# Substitutions in an antibody Fv against linear gramicidin synthase subunit B

## Target and site

The target is linear gramicidin synthase subunit B from Actinomycetes, a member of the nonribosomal peptide synthetases, the large modular enzymes that assemble peptides without a ribosome. The chain used here may be a single domain of it.

Target sequence: MIRGPAWFRRRRLERELTEVWCAVLRRERIGRTDRFADLGGDSIAAVRIVNALADRLGTDLSVRVLLETQTVAGMAERVLAPGDGEAGP

The site combines two helical stretches with the loop between them. S43, V47, N51, A54 and D55 lie on the first stretch, V63, R64, L67 and E68 on the second, and G58 to S62 form the loop. The surface is mixed: V47, V63 and L67 are greasy, D55, D60 and E68 are acidic, and R64 is basic.

The binder is an antibody Fv with a heavy chain (HC) and a light chain (LC). Residues are numbered sequentially along each chain, not by an antibody scheme.

Starting design: VH: EVKLVESGGGLVKLGGSLKLSCAASGFTFSDYNMSWVRQTPEKRLELVAAIRYSGGTTYYPDTVKGLFTISRDNAKNTLYLQMSRLKSEDTALYYCTRPIDEEFAPNYLAYWGQGTSVTVSS VL: DIVLTQSTSSLSASLGDRVTITCRASQDLYSFLSWYQQRPDGTVKLLIYYASSLESGVPSRFSGSGSGTDYSLTITNLEQEDIATYFCQQAGSLIVFTFGGGTKLEIK

Co-folded model of the target and the binder:
Amino acid sequence: MIRGPAWFRRRRLERELTEVWCAVLRRERIGRTDRFADLGGDSIAAVRIVNALADRLGTDLSVRVLLETQTVAGMAERVLAPGDGEAGP
Amino acid sequence: EVKLVESGGGLVKLGGSLKLSCAASGFTFSDYNMSWVRQTPEKRLELVAAIRYSGGTTYYPDTVKGLFTISRDNAKNTLYLQMSRLKSEDTALYYCTRPIDEEFAPNYLAYWGQGTSVTVSS
Amino acid sequence: DIVLTQSTSSLSASLGDRVTITCRASQDLYSFLSWYQQRPDGTVKLLIYYASSLESGVPSRFSGSGSGTDYSLTITNLEQEDIATYFCQQAGSLIVFTFGGGTKLEIK
Repeated sequence: MIRGPAWFRRRRLERELTEVWCAVLRRERIGRTDRFADLGGDSIAAVRIVNALADRLGTDLSVRVLLETQTVAGMAERVLAPGDGEAGP
Repeated sequence: EVKLVESGGGLVKLGGSLKLSCAASGFTFSDYNMSWVRQTPEKRLELVAAIRYSGGTTYYPDTVKGLFTISRDNAKNTLYLQMSRLKSEDTALYYCTRPIDEEFAPNYLAYWGQGTSVTVSS
Repeated sequence: DIVLTQSTSSLSASLGDRVTITCRASQDLYSFLSWYQQRPDGTVKLLIYYASSLESGVPSRFSGSGSGTDYSLTITNLEQEDIATYFCQQAGSLIVFTFGGGTKLEIK
């Protein structure tokens, strides 16, 4: 997992998320508040992003976290919120 | 043809241990996430353990966390479930499962074994 | 945790009938839902994935529908071999999933 103070962990996580989103969505740049749907994201892309993140971060993520939060910033916030970031197993 | 064959079930006393095996064939085992699903006497289906294709990431529900261990031997095409400190509520039919091939649907369980029965008695 | 509720635990119907089995989720599933048939001998078969996609080898009289929190499995022209218990399952992540309580279908 990402280590350090909360602000460093969030910035590091957002960088990791942005890199994966860019790779899957085939974009050179994605802003932290750009919406997944507006970037052309669909359910296939969402699964690919979550799968790539699971490998990078060593953790399982729900596709629902991405689809509910729609943004890199929102996804990072949900991931870093222990116990509250997932709706189910 | 994809085939999953579970074994190692049986009768075990409260607090005992048991190791289940699932022999896989007909596909490249090391490419797939695998899971153990149990069916209770009340006929409810529950995920009890899952493991990613590499063996690096595992999942357990809180009910068995710290008690069950899923592992895989990709060289032997075999999935394992080590169960410890067994309770009466662990009595169930245990299935080995593999998802469909579709890249966006890893949790859709296209292949199930026949199941191996575990009965925990006092 | 996502809870899946199959409000009907047992259902009786006649050969040739059209039956609908429902599954309600505690949260939006974004169509990440599957349906399984468990025959009386215990064999389990995937019928429907991604809410409405028919798995290979499954008869076209089976269909899935729904979105959001409400999903259905429909069987038309009911046949004797359709006697089984039907489960919905949510696929919320790559390795974590939960099941509904099941609906047992019997032929009158």

In the starting model, HC R52 forms a salt bridge with target D55, and HC Y53 hydrogen-bonds to the same residue. LC F32 sits against V47 and V63, LC Y30 covers R64, L67 and E68, and LC S93 hydrogen-bonds to D60.

All structures and binding effects below are computed by a model; none is measured. Each design is compared with the parent, the best design so far, and its substitutions are carried forward only if it is predicted to bind better.

## LC F32D

The LC F32D variant probably binds the target worse than the parent, which stays as it was. F32 is in CDR-L1, where its ring rests on target V47 and V63. The model gives no reliable placement for D32, so its contacts are unknown. A likely reason for the decline is that a charged carboxylate is a poor replacement for an aromatic ring beside two valines.

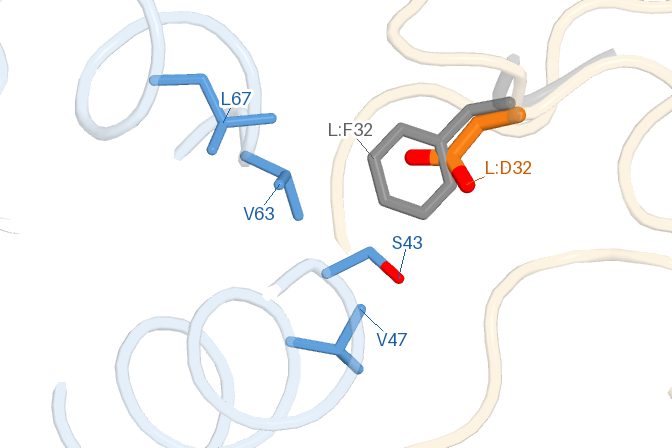
LC F32D near target S43, V47, V63 and L67, with the old side chain in gray, the new one in orange and the target in blue; the variant is laid onto the earlier design's pose. In every panel, a dashed line is a polar contact in that particular model; the description keeps to bonds found in a majority of the models.

## HC E103D

As a result of HC E103D, predicted affinity decreases, and the parent is retained. E103 is in CDR-H3 and has only a marginal contact with target R48. The position of D103 is not modelled reliably. Aspartate keeps the negative charge on a shorter side chain, so reduced reach toward R48 may contribute, although so slight a contact explains little.

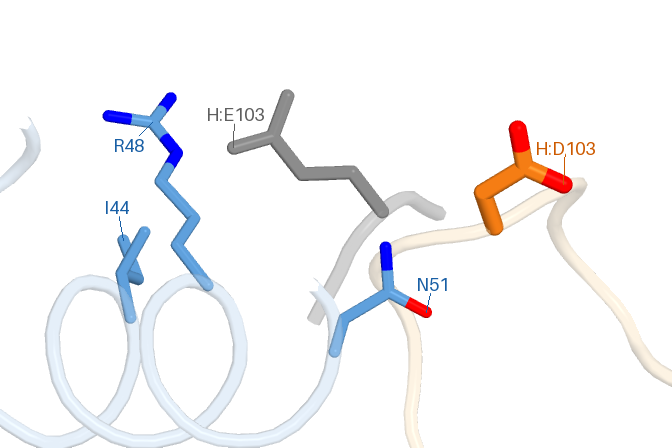
HC E103D near target I44, R48 and N51, with the variant laid onto the earlier design's pose.

## HC Y59M

For binding to the target, HC Y59M is predicted to be detrimental, and the substitution is not kept. Y59, in CDR-H2, lies against P89, the last residue of the target chain. No trustworthy position is available for M59. Methionine is also nonpolar but lacks the flat aromatic ring, and losing that surface against proline is a plausible cost.

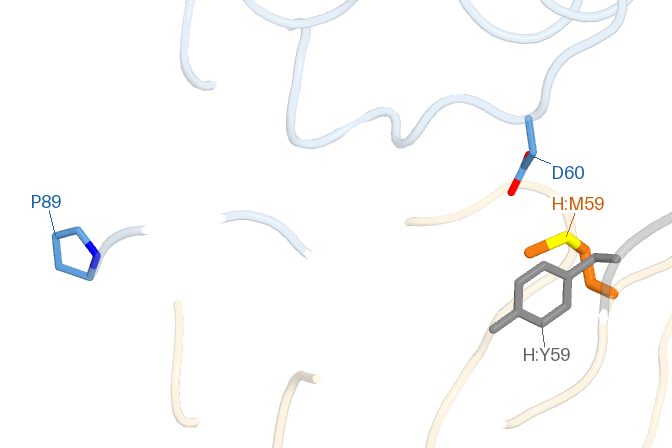
HC Y59M near target D60 and P89.

## LC Q90E + V96D

The LC Q90E + V96D variant probably binds the target better, and it becomes the parent. Both residues are in CDR-L3. Q90 has no lasting contact with the target, whereas E90 forms a salt bridge with R64. V96 sits against P89, and D96 has only a faint contact with D60. Elsewhere, LC Q27 gives up its hydrogen bond to R64. The new pairing of opposite charges at R64 is the likeliest source of the gain, but the two substitutions are not tested apart.

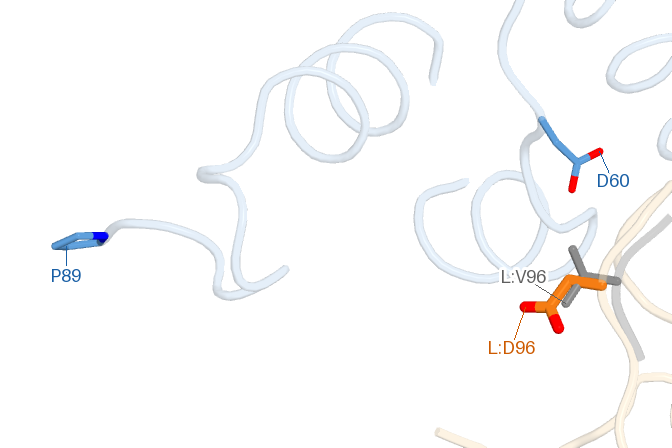
LC V96D near target D60 and P89.

## LC Y30F

As a result of LC Y30F, predicted affinity increases, and F30 is carried forward. The residue is in CDR-L1, and both versions cover the same three target residues: R64, L67 and E68. The substitution removes only the tyrosine hydroxyl, which has no modelled hydrogen bond to the target. Burying a ring without that polar group may cost less, though the unchanged contacts cannot confirm this.

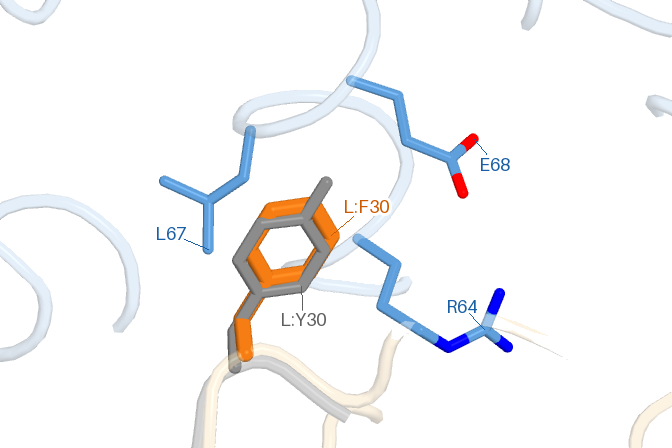
LC Y30F near target R64, L67 and E68.

## HC Y53I + HC T57S + LC Y50L + LC D96I

For binding to the target, HC Y53I + HC T57S + LC Y50L + LC D96I is predicted to be strongly detrimental, and the parent is unchanged. In CDR-H2, Y53 hydrogen-bonds to target D55, while T57 grazes G58 and T59. In CDR-L2, Y50 has no lasting contact in this parent, and in CDR-L3, D96 only brushes D60. None of the four replacements is placed reliably. Isoleucine at position 53 cannot replace the tyrosine's hydrogen bond to D55, which may account for part of the loss, but the share of each substitution is unknown.

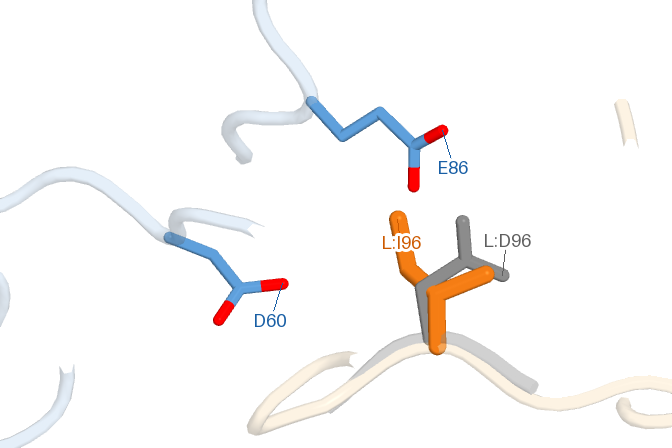
LC D96I near target D60 and E86.

## LC S93T

The LC S93T variant probably binds the target much worse, so S93 remains in the parent. This CDR-L3 serine hydrogen-bonds to target D60. The model does not settle on a dependable position for T93. Threonine retains a hydroxyl but adds a methyl group, so the likelier problem is crowding by the extra bulk rather than a lack of hydrogen-bonding ability.

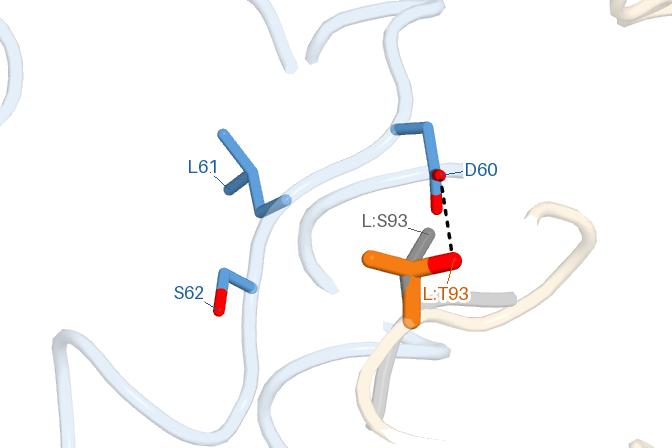
LC S93T near target D60, L61 and S62.

## HC Y53K + HC F104Q + LC I95A + LC D96N

As a result of HC Y53K + HC F104Q + LC I95A + LC D96N, predicted affinity increases greatly, and all four substitutions enter the parent. The binder also shifts on the target. In CDR-H2, Y53 loses its hydrogen bond to D55, and K53 makes no lasting contact. In CDR-H3, F104 packs against R48 and N51, whereas Q104 makes a hydrogen bond to N51 through its backbone.

In CDR-L3, the side-chain packing of I95 on D60 gives way to a backbone hydrogen bond from A95 to the same residue. N96, like D96 before it, touches D60 only lightly. Elsewhere, HC Y59 now packs against D60 and HC A105 gains a backbone hydrogen bond to N51, while LC L94 loses its packing on N51. The added hydrogen bonds to N51 and D60 are consistent with the gain, but no single substitution can be credited.

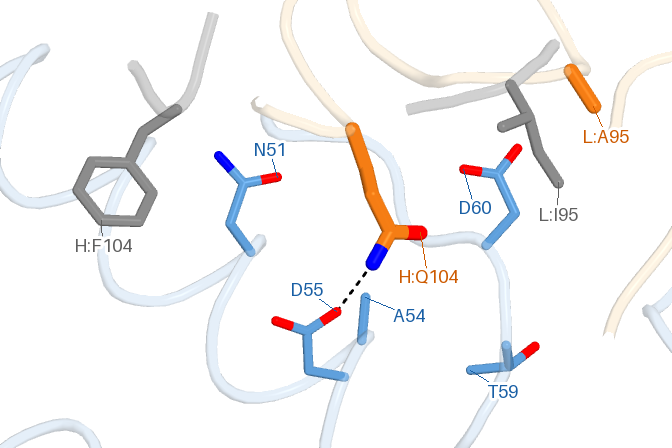
HC F104Q and LC I95A near target N51, A54, D55, T59 and D60, with the old binder laid onto the new pose.

## HC Y59Q + HC P106A + LC F30W + LC G92A

For binding to the target, HC Y59Q + HC P106A + LC F30W + LC G92A is predicted to be strongly detrimental, and none of it is kept. In this parent, the side chain of Y59 packs on D60 and hydrogen-bonds to its backbone. P106, in CDR-H3, rests on V47; F30 covers R64, L67 and E68; and G92, in CDR-L3, lightly touches S62 and V63. The replacements have no reliable modelled positions. Glutamine can still hydrogen-bond but offers no aromatic surface at position 59, a possible contributor among four changes that cannot be separated.

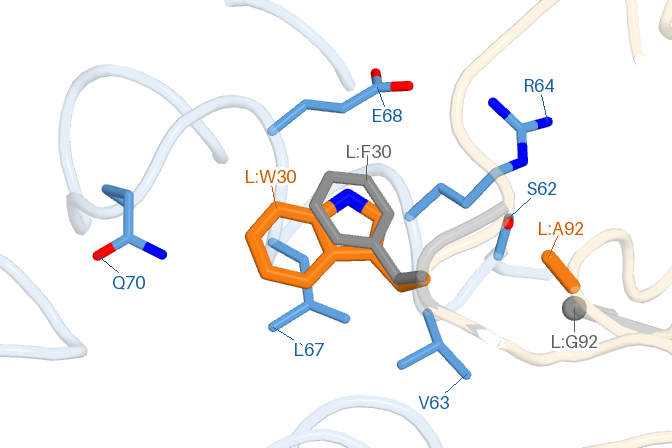
LC F30W and LC G92A near target S62, V63, R64, L67, E68 and Q70, with the variant laid onto the earlier design's pose.

## LC Q27Y + E90K

The LC Q27Y + E90K variant probably binds the target much worse, and the parent stands. Q27, in CDR-L1, has slight contact with R64 and E68, while E90 holds its salt bridge with R64. Neither new side chain is placed with confidence. Lysine at position 90 would set a positive charge against the positive R64, so repulsion in place of attraction is a likely cause. The contribution of Q27Y remains unknown.

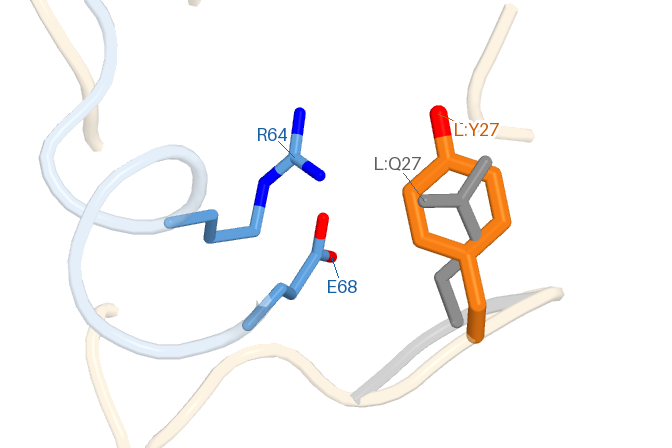
LC Q27Y near target R64 and E68, with the variant laid onto the earlier design's pose.

## HC N107T

As a result of HC N107T, predicted affinity decreases, and N107 is retained. This CDR-H3 residue has no lasting contact with the target, either as asparagine or as threonine. The contacts therefore do not explain the decline. An effect on the shape of the loop is possible, but nothing here shows one.

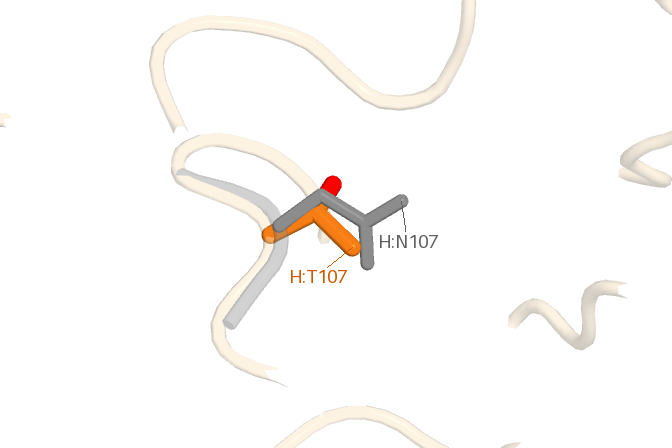
HC N107T, with no target residue close enough to be drawn.

## LC L94N

For binding to the target, LC L94N is predicted to be strongly detrimental, and the parent keeps L94. The backbone of this CDR-L3 residue hydrogen-bonds to D60 in both versions, and N94 adds a backbone-to-backbone hydrogen bond with L61. The binder shifts, and LC N96 gains a backbone hydrogen bond to D60. In exchange, HC Q104 and HC A105 lose their backbone hydrogen bonds to N51, and LC F32 loses its packing on L67. The asparagine side chain shows no hydrogen bond of its own to the target, so an unsatisfied polar group may add to the cost.

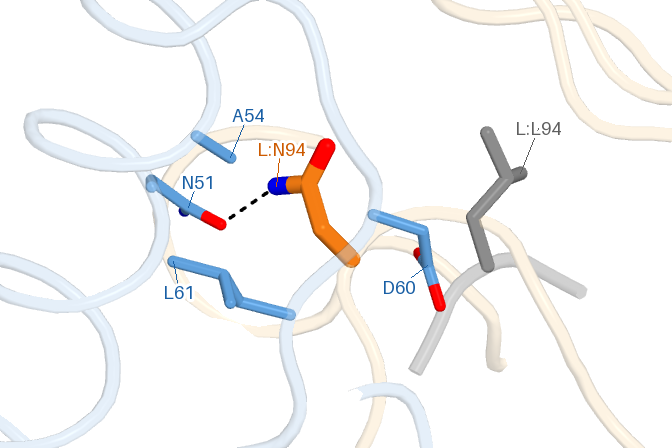
LC L94N near target N51, A54, D60 and L61.

## HC A105Q

The HC A105Q variant probably binds the target much worse, and A105 stays in the parent. Both residues, in CDR-H3, make a backbone hydrogen bond to N51. Q105 also packs on V50 and S62, and its side chain hydrogen-bonds to the backbone of L61 and V63. Against these additions, LC Y50 loses its hydrogen bond to S43. The contact changes do not account for so large a decline; strain from fitting a longer side chain is one possibility.

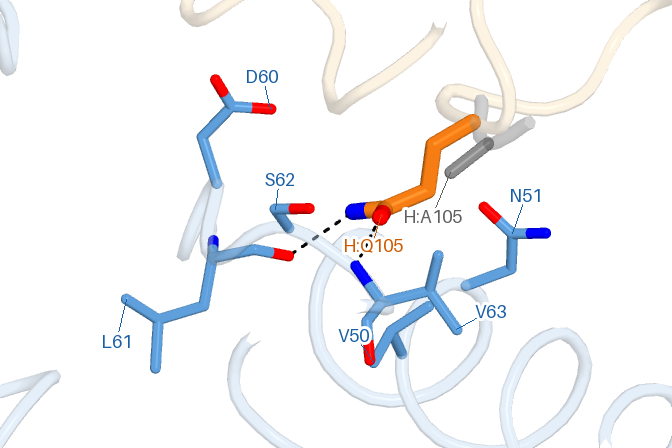
HC A105Q near target V50, N51, D60, L61, S62 and V63.

## HC G56D + LC F30G + LC Y50F + LC A95F

As a result of HC G56D + LC F30G + LC Y50F + LC A95F, predicted affinity decreases greatly, and the parent is unchanged. G56, in CDR-H2, has no lasting target contact. F30 covers R64, L67 and E68; Y50 packs on S43 and hydrogen-bonds to it; and A95 makes its backbone hydrogen bond to D60. The new residues are not placed reliably. Glycine removes the whole ring at position 30, and phenylalanine removes the hydroxyl at position 50, so lost contacts are a reasonable explanation, though not one that can be assigned to a single substitution.

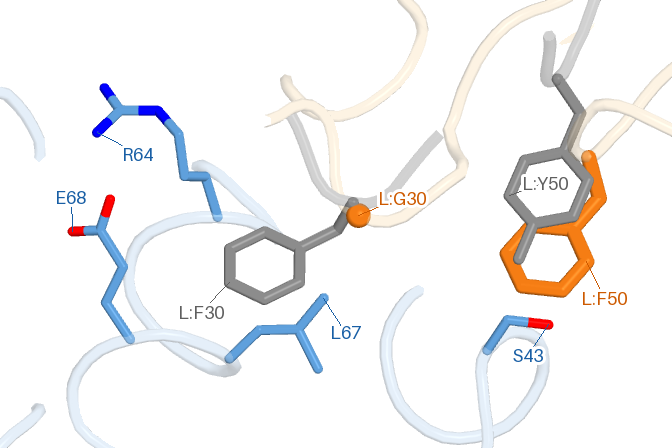
LC F30G and LC Y50F near target S43, R64, L67 and E68.

## HC R52K

For binding to the target, HC R52K is predicted to be strongly detrimental, and R52 is retained. This CDR-H2 arginine forms a salt bridge with D55, packs on G58, and uses its side chain to hydrogen-bond to the backbone of A54 and T59. K52 has no dependable modelled position. Lysine keeps the positive charge but has fewer hydrogen-bonding groups, so it probably cannot serve all these partners at once.

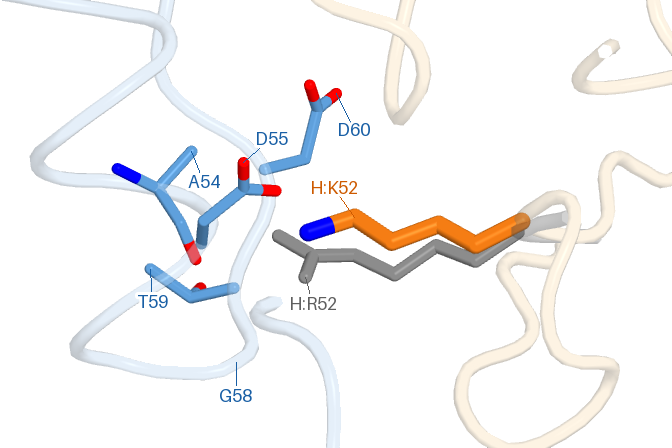
HC R52K near target A54, D55, G58, T59 and D60, with the variant laid onto the earlier design's pose.

## HC P106M

The HC P106M variant probably binds the target worse, and P106 remains. In CDR-H3, P106 packs on V47, while M106 reaches V47, V50 and N51. HC Y59 gains a side-chain hydrogen bond to the backbone of T59, LC F32 packs on S43, and LC A95 packs on D60. The hydrogen bonds from the HC A105 backbone to N51 and from LC Y50 to S43 are lost. The balance of contacts does not settle the matter; replacing rigid proline with flexible methionine may carry a cost.

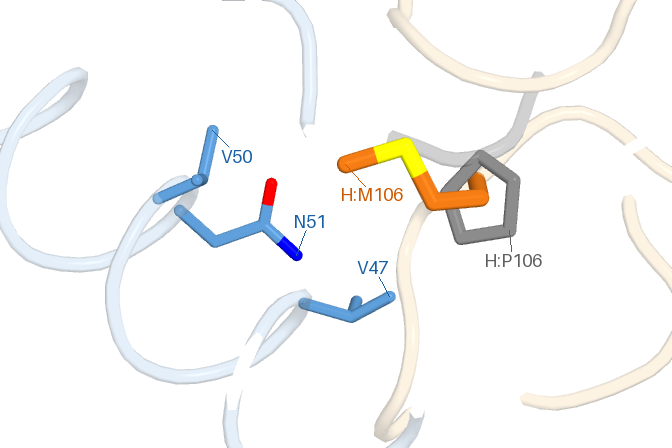
HC P106M near target V47, V50 and N51.

## LC L94S

As a result of LC L94S, predicted affinity holds at about the same level, and the parent is not replaced. S94 keeps the backbone hydrogen bond to D60 and adds one with the backbone of L61. Its side chain also hydrogen-bonds to D60 and to the L61 backbone. The binder shifts, LC F32 exchanges packing on L67 for packing on S43, and LC N96 gains a backbone hydrogen bond to D60. HC Q104 and HC A105 lose their backbone hydrogen bonds to N51. The serine's own hydrogen bonds may offset these losses, something the asparagine at this position does not show.

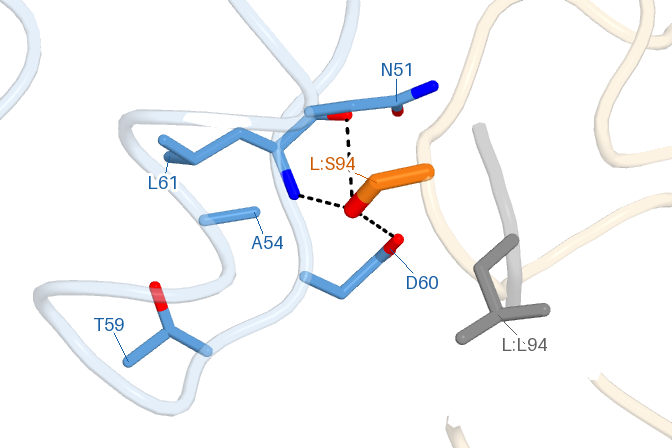
LC L94S near target N51, A54, T59, D60 and L61, with the old binder laid onto the new pose.

## Best predicted design

The best design overall is the parent set by HC Y53K + HC F104Q + LC I95A + LC D96N. Relative to the start, it carries HC Y53K and F104Q, and LC Y30F, Q90E, I95A and V96N. It is predicted to bind far better than the starting design, with a confidently modelled interface.

Final design: VH: EVKLVESGGGLVKLGGSLKLSCAASGFTFSDYNMSWVRQTPEKRLELVAAIRKSGGTTYYPDTVKGLFTISRDNAKNTLYLQMSRLKSEDTALYYCTRPIDEEQAPNYLAYWGQGTSVTVSS VL: DIVLTQSTSSLSASLGDRVTITCRASQDLFSFLSWYQQRPDGTVKLLIYYASSLESGVPSRFSGSGSGTDYSLTITNLEQEDIATYFCQEAGSLANFTFGGGTKLEIK

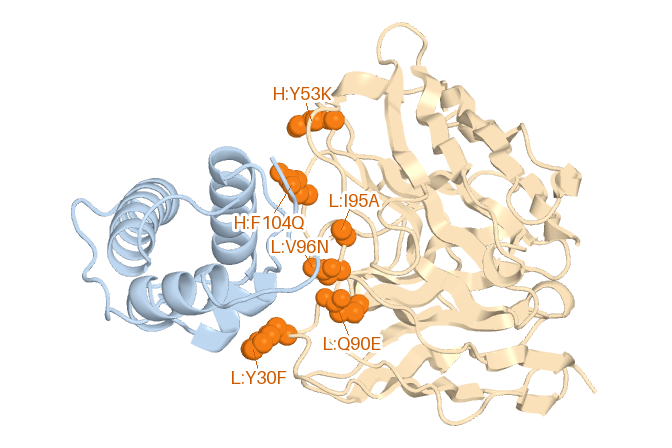
The whole final complex, with the target in pale blue, the binder in pale orange and the side chains that differ from the start as orange spheres.

## What this target wants from a binder

The predictions favor an arginine at HC 52 to engage D55 and the nearby backbone; lysine's charge alone does not suffice. At LC 90, they favor an acid facing R64, although both the gain with glutamate and the loss with lysine come alongside other changes.

The greasy parts of the site favor aromatic rings. Phenylalanine suits LC 32 beside V47 and V63, where aspartate is disfavored, and it is preferred over tyrosine at LC 30. Tyrosine suits HC 59: methionine is worse there, and glutamine appears only in a group that declines.

Around D60, the predictions favor a small serine at LC 93 and penalize the slightly bulkier threonine. LC 94 tolerates leucine or serine but not asparagine. Alanine at LC 95 and asparagine at LC 96 belong to the best design, but their separate effects are unknown, as are those of HC K53 and Q104.

In CDR-H3, the predictions favor keeping E103, A105, P106 and N107, even where contacts do not explain why. More contacts do not guarantee a better design: A105Q adds several and is still predicted to bind much worse. The changes to avoid are a charge placed among the valines, a positive charge facing R64, and added bulk where the fit near D60 is close.